The target is the GAF domain of the sensor protein LytS from Streptococcus agalactiae serotype III.

Target sequence: LTPQSARSVCEIIKRHTNFDAVGLTDRSNVLAHIGVGHDHHIAGQPVKTDLSKSVIFDGEPRIAQDKAAISCPDHNCQLNSAIVVPLKINDKTVGALKMYFAGDKTMSEVEENLVLGLAQIFSGQ

Starting antibody Fv, with each chain numbered sequentially: VH: QVQLVQSGAEVKKPGSSVKVSCKASGGTFIFQAISWVRQAPGQGLEYLGWIRFSYGSTKYNEKFKGRVTITADKSTSTAYMELSSLRSEDTAVYYCARLLTFIVSSSSDFAYWGQGTMVTVSS VL: DVVMTQSPLSLPVTLGQPASISCRSSQSLLYEFYGNYLYWFQQRPGQSPRRLIYKASFRDSGVPDRFSGSGSGTDFTLKISRVEAEDVGVYYCMQDRRNLITFGQGTKLEIK

All structures and binding effects here are computed rather than measured, so they may be mistaken.

## VH F29S

So here's the deal with the VH F29S mutant: it is predicted to bind slightly better. The phenylalanine in CDR-H1 has no lasting contact with the target, while serine hydrogen-bonds to target E112. A salt bridge from VH K74 to target E109 disappears, which may offset part of the gain. This mutant becomes the parent for the next edit.

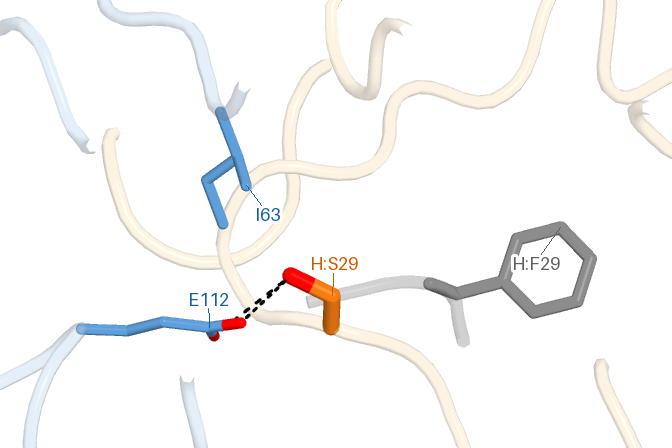
VH F29S near target I63 and E112, with the old side chain in gray, the new one in orange and target residues in blue. Throughout, dashed lines are the polar contacts of just the one model drawn; the discussion ignores those that don't recur across predictions.

## VH F31E

VH F31E appears inconsequential for predicted binding. The phenylalanine nestles into a largely hydrophobic patch that includes target P61, I63, I83, V85 and L116. Glutamate gives that up and puts a negative charge near target E112. The pose shifts and VH Y55 picks up a hydrogen bond to target E112, but the contacts don't really explain why the loss is tolerated. The parent stays.

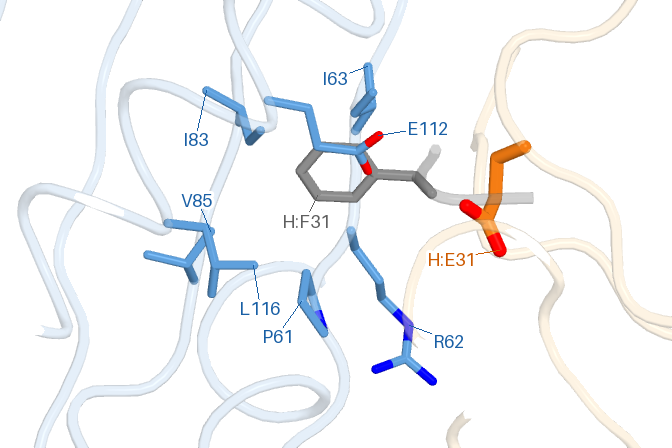
VH F31E among target P61, R62, I63, I83, V85, E112 and L116.

## VH S54G + VL Y37V

In this binder, VH S54G + VL Y37V boosts predicted binding. VH position 54, in CDR-H2, only grazes target L116 before and after, and VL position 37, in CDR-L1, has no stable contact either way.

The differences lie elsewhere. VL Y34 now rests against target S54 and hydrogen-bonds to target R62, and VH I103 reaches target I63. Meanwhile, VH S29 loses its hydrogen bond and VH F31 leaves target L116. Smaller side chains may let the loops settle differently, though neither edit can be credited alone. Both carry forward.

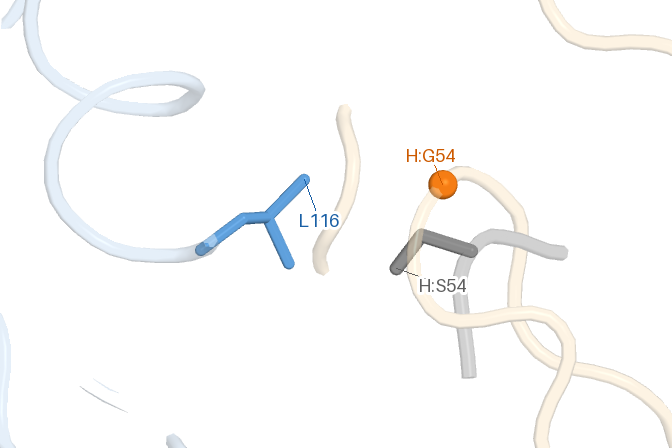
VH S54G beside target L116.

## VH S106A

Carrying VH S106A, the binder forms a modelled interaction that about matches the parent's. This CDR-H3 serine hydrogen-bonds to target D66 through both its backbone and its side chain. Alanine keeps the backbone bond, and VH V104 adds packing against target L51 and R62, so the hydroxyl seems dispensable. The edit is not kept.

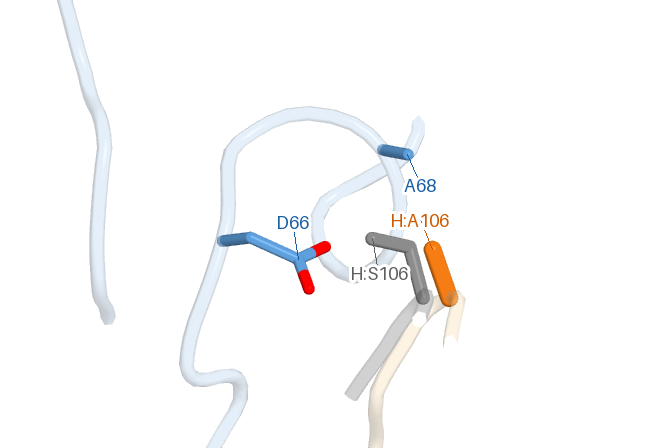
VH S106A with target D66 and A68.

## VL Y34E

Predicted binding after VL Y34E: reduced, tentatively. The CDR-L1 tyrosine lies against target S54 and hydrogen-bonds to target D58 and R62. Glutamate forms a salt bridge with that arginine but also sits near the aspartate. Repulsion and lost packing may outweigh the new ion pair, and the parent keeps its tyrosine.

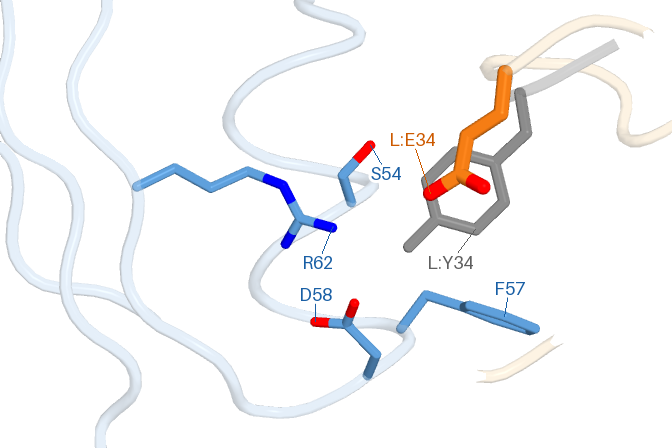
VL Y34E with target S54, F57, D58 and R62.

## VL Y31V + VL R98Y

Here's the deal with VL Y31V + VL R98Y: it is expected to bind worse. Both original side chains press against target F57. Valine still makes contact, but the new CDR-L3 tyrosine hardly reaches the ring, and VL Y34 loses its bond to target R62. A looser hold on target F57 could explain the drop, despite a new salt bridge from VL K55 to target D50. The two effects can't be separated, and neither edit is kept.

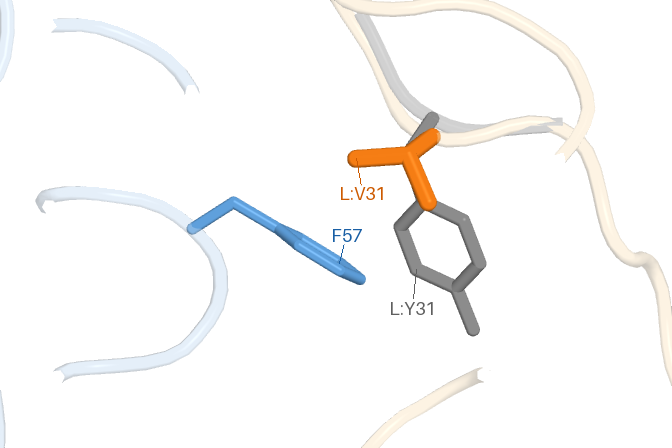
VL Y31V at target F57, with the old binder laid onto the new pose.

## VH S106Y

VH S106Y looks detrimental to predicted binding. Tyrosine leans on target A68 but loses both hydrogen bonds to target D66. Farther off, VL Y31 comes away from target F57. Since alanine keeps the backbone bond and is tolerated, the likely trouble is a bulky ring displacing the loop. Serine stays.

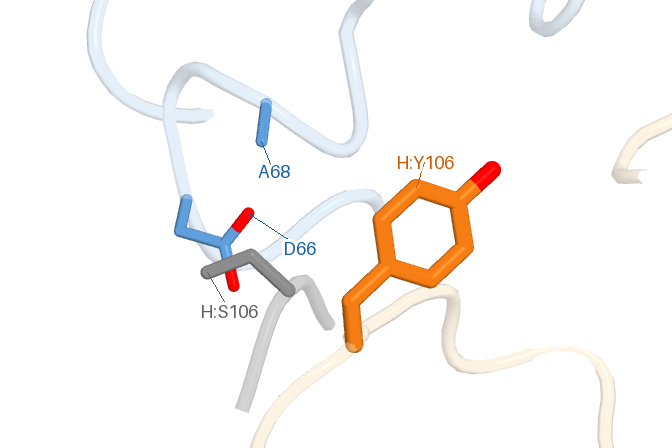
VH S106Y with target D66 and A68.

## VH I103F

In this binder, VH I103F reduces computed binding. Phenylalanine contacts target I63 and Q65 just as isoleucine does, but its CDR-H3 neighbor VH V104 loses a backbone-to-backbone hydrogen bond with target Q65. This stretch of the loop pairs with a target strand, and the rigid ring may disturb that pairing more than new contacts elsewhere can repay. The edit is dropped.

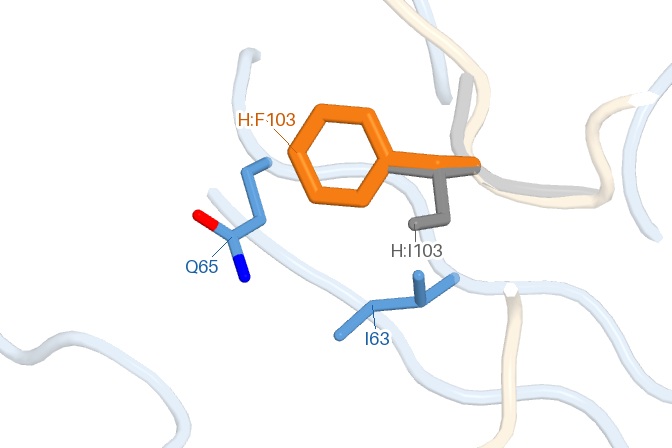
VH I103F against target I63 and Q65.

## VH I30S + VL Y34E

With VH I30S + VL Y34E, the modelled interaction is probably weaker than the parent's. In CDR-H1, isoleucine's packing against target E112 and L116 gives way to a backbone hydrogen bond to target E112. VL E34 again sits by both target R62 and the like-charged D58, this time also bonding to target S54. VL Y34E alone has a similar outcome, so the serine's contribution is unclear. The parent is unchanged.

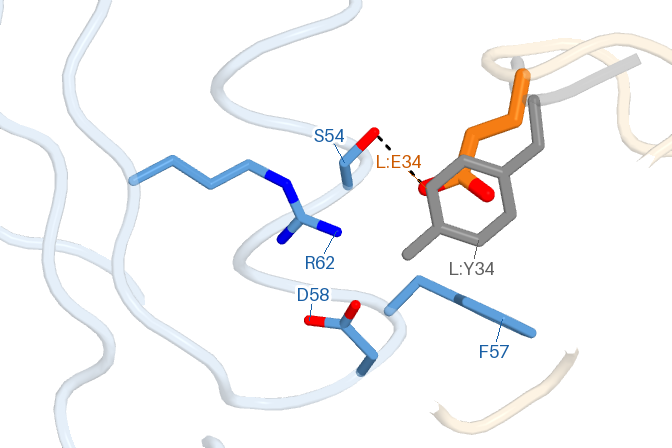
VL Y34E in the double mutant, with target S54, F57, D58 and R62.

## VH Y55F

Predicted binding after VH Y55F: slightly improved. The CDR-H2 tyrosine touches target P61 and L116. Phenylalanine keeps both and adds V115 and A119 on the target helix. Removing the polar hydroxyl plausibly lets the ring sit more snugly on this nonpolar surface. This mutant is the new parent.

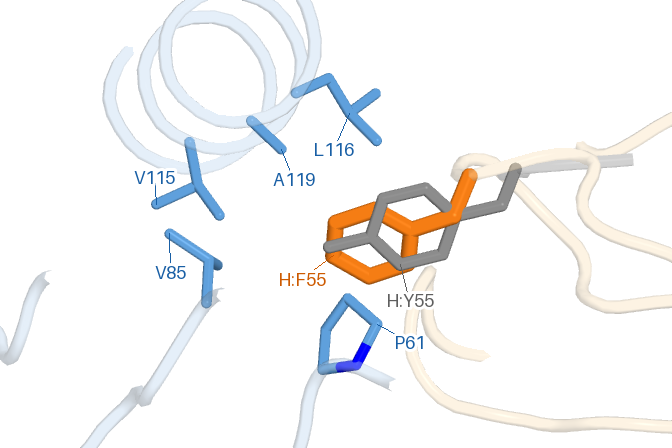
VH Y55F with target P61, V85, V115, L116 and A119.

## VL Y34R

The deal with VL Y34R is that it's predicted to bind about the same. In this parent's model, the tyrosine simply rests on target S54. Arginine loses that contact and brings a positive charge near target R62, while VH S105 loses a hydrogen bond to target D66. The contacts leave it unexplained why arginine is tolerated when glutamate probably isn't. Tyrosine stays.

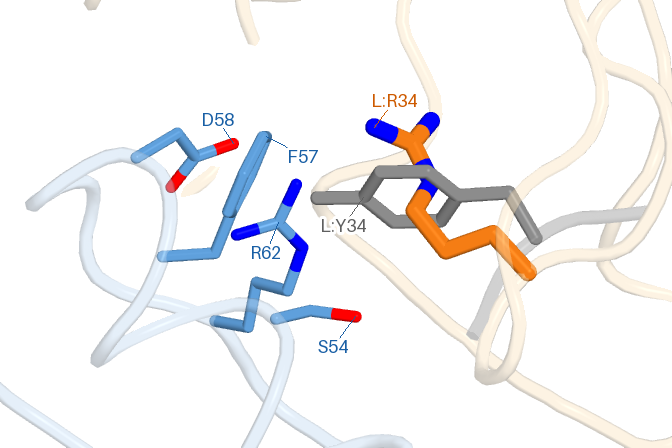
VL Y34R with target S54, F57, D58 and R62.

## VH W50Y + VH I103M

VH W50Y + VH I103M appears to make little difference to predicted binding. Tryptophan's packing against target E60 becomes a hydrogen bond from tyrosine, while VH S57 loses its own bond to that glutamate. Methionine keeps isoleucine's contacts with target I63 and Q65, perhaps because a flexible chain fits where a ring struggles. These look like even trades, although opposing effects could be cancelling. Neither edit carries forward.

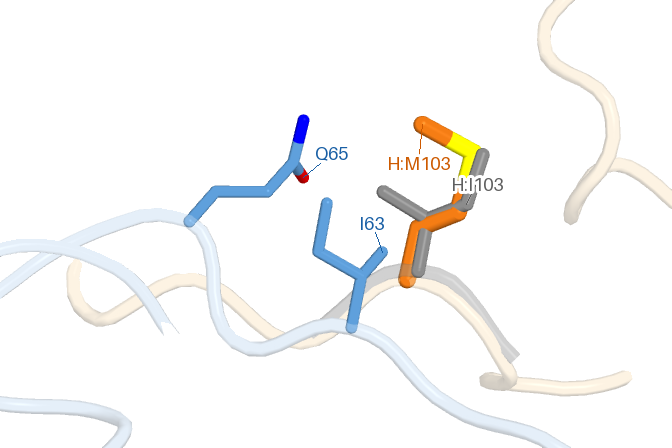
VH I103M against target I63 and Q65.

## VH G54L + VH I103S

In this binder, VH G54L + VH I103S sharply reduces predicted binding. Where glycine only brushes target L116, leucine presses on both it and target P61. Serine swaps isoleucine's packing against target I63 and Q65 for a hydrogen bond to the latter. Elsewhere, VH I30 loses target E112 and V115, and VH W50 loses target E60. Crowding by leucine, the missing hydrophobic side chain in CDR-H3, or both could be responsible. The parent stays.

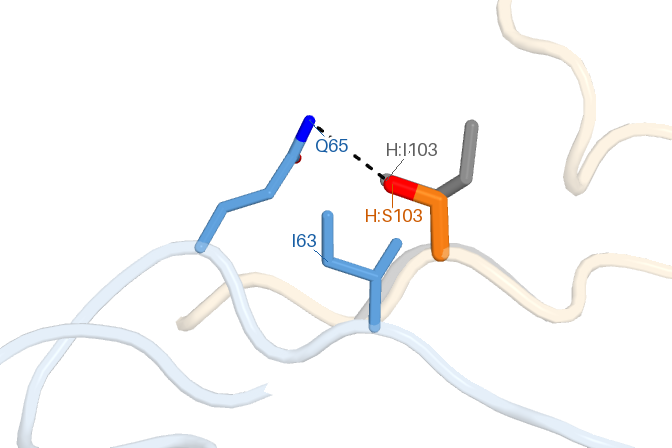
VH I103S against target I63 and Q65.

## VH T101E + VH S108N

Carrying VH T101E + VH S108N, the binder is predicted to interact more strongly than the parent does. Before and after, VH position 101 only skims target R62, and VH position 108 makes no lasting contact. The contacts don't account for the gain. Glutamate might be drawn toward the arginine, or the pair might steady CDR-H3, but neither edit is tested alone. Both are kept.

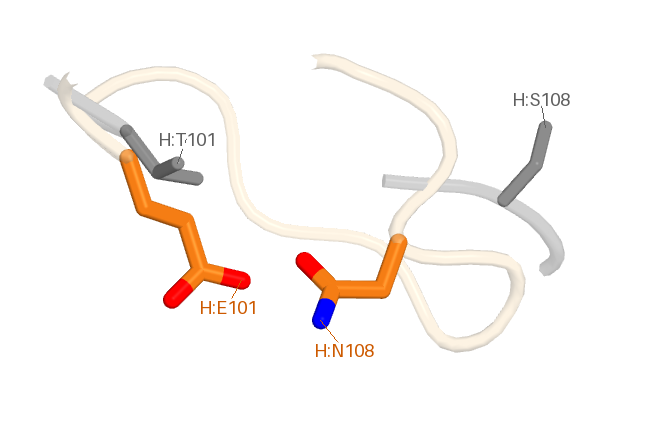
VH T101E + VH S108N, with no target residue close enough to draw.

## VH S57T

Predicted binding after VH S57T: essentially unchanged. The CDR-H2 serine hydrogen-bonds to target E60, whereas threonine scarcely touches it. That bond may matter little because VH R52 already holds the same glutamate in a salt bridge. The parent keeps serine.

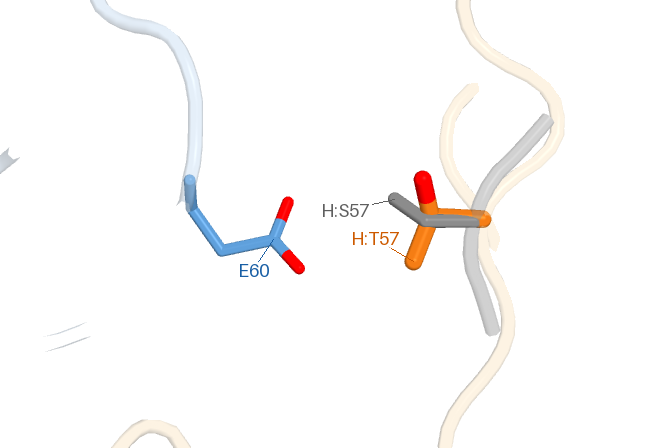
VH S57T beside target E60.

## The final design

The best design combines VH F29S + S54G + Y55F + T101E + S108N with VL Y37V. It is predicted to bind far better than the starting Fv, and its interface is modelled with confidence.

Final sequence: VH: QVQLVQSGAEVKKPGSSVKVSCKASGGTSIFQAISWVRQAPGQGLEYLGWIRFGFGSTKYNEKFKGRVTITADKSTSTAYMELSSLRSEDTAVYYCARLLEFIVSSSNDFAYWGQGTMVTVSS VL: DVVMTQSPLSLPVTLGQPASISCRSSQSLLYEFYGNVLYWFQQRPGQSPRRLIYKASFRDSGVPDRFSGSGSGTDFTLKISRVEAEDVGVYYCMQDRRNLITFGQGTKLEIK

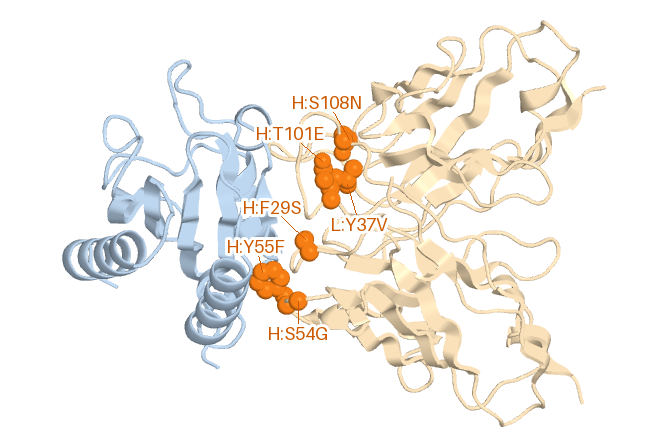
The final complex, with the target in pale blue, the binder in pale orange and side chains that differ from the start as orange spheres.

## What this target wants

The predictions favor a CDR-H3 whose backbone stays paired with the target: VH F102 and V104 with target I63 and Q65, and VH position 106 with target D66. That seems to call for an aliphatic side chain at VH 103 and a small one at VH 106.

On the nonpolar surface around target P61, V115, L116 and A119, phenylalanine is slightly preferred to tyrosine at VH 55. VH I30 and F31 pack alongside it, although the latter is surprisingly replaceable, and VH R52 supplies a positive partner for target E60. VL Y31, F33, Y34 and R98 surround target F57 with large side chains, and the neutral VL Y34 can bond to both target D58 and R62. Residues with little direct contact matter too: the models favor VH G54 paired with VL V37, and VH E101 paired with VH N108.

The predictions argue against aromatic rings at VH 103 or 106, against combining a bulky VH 54 with a small polar VH 103, against VL Y31V + VL R98Y, and probably against a negative charge at VL 34.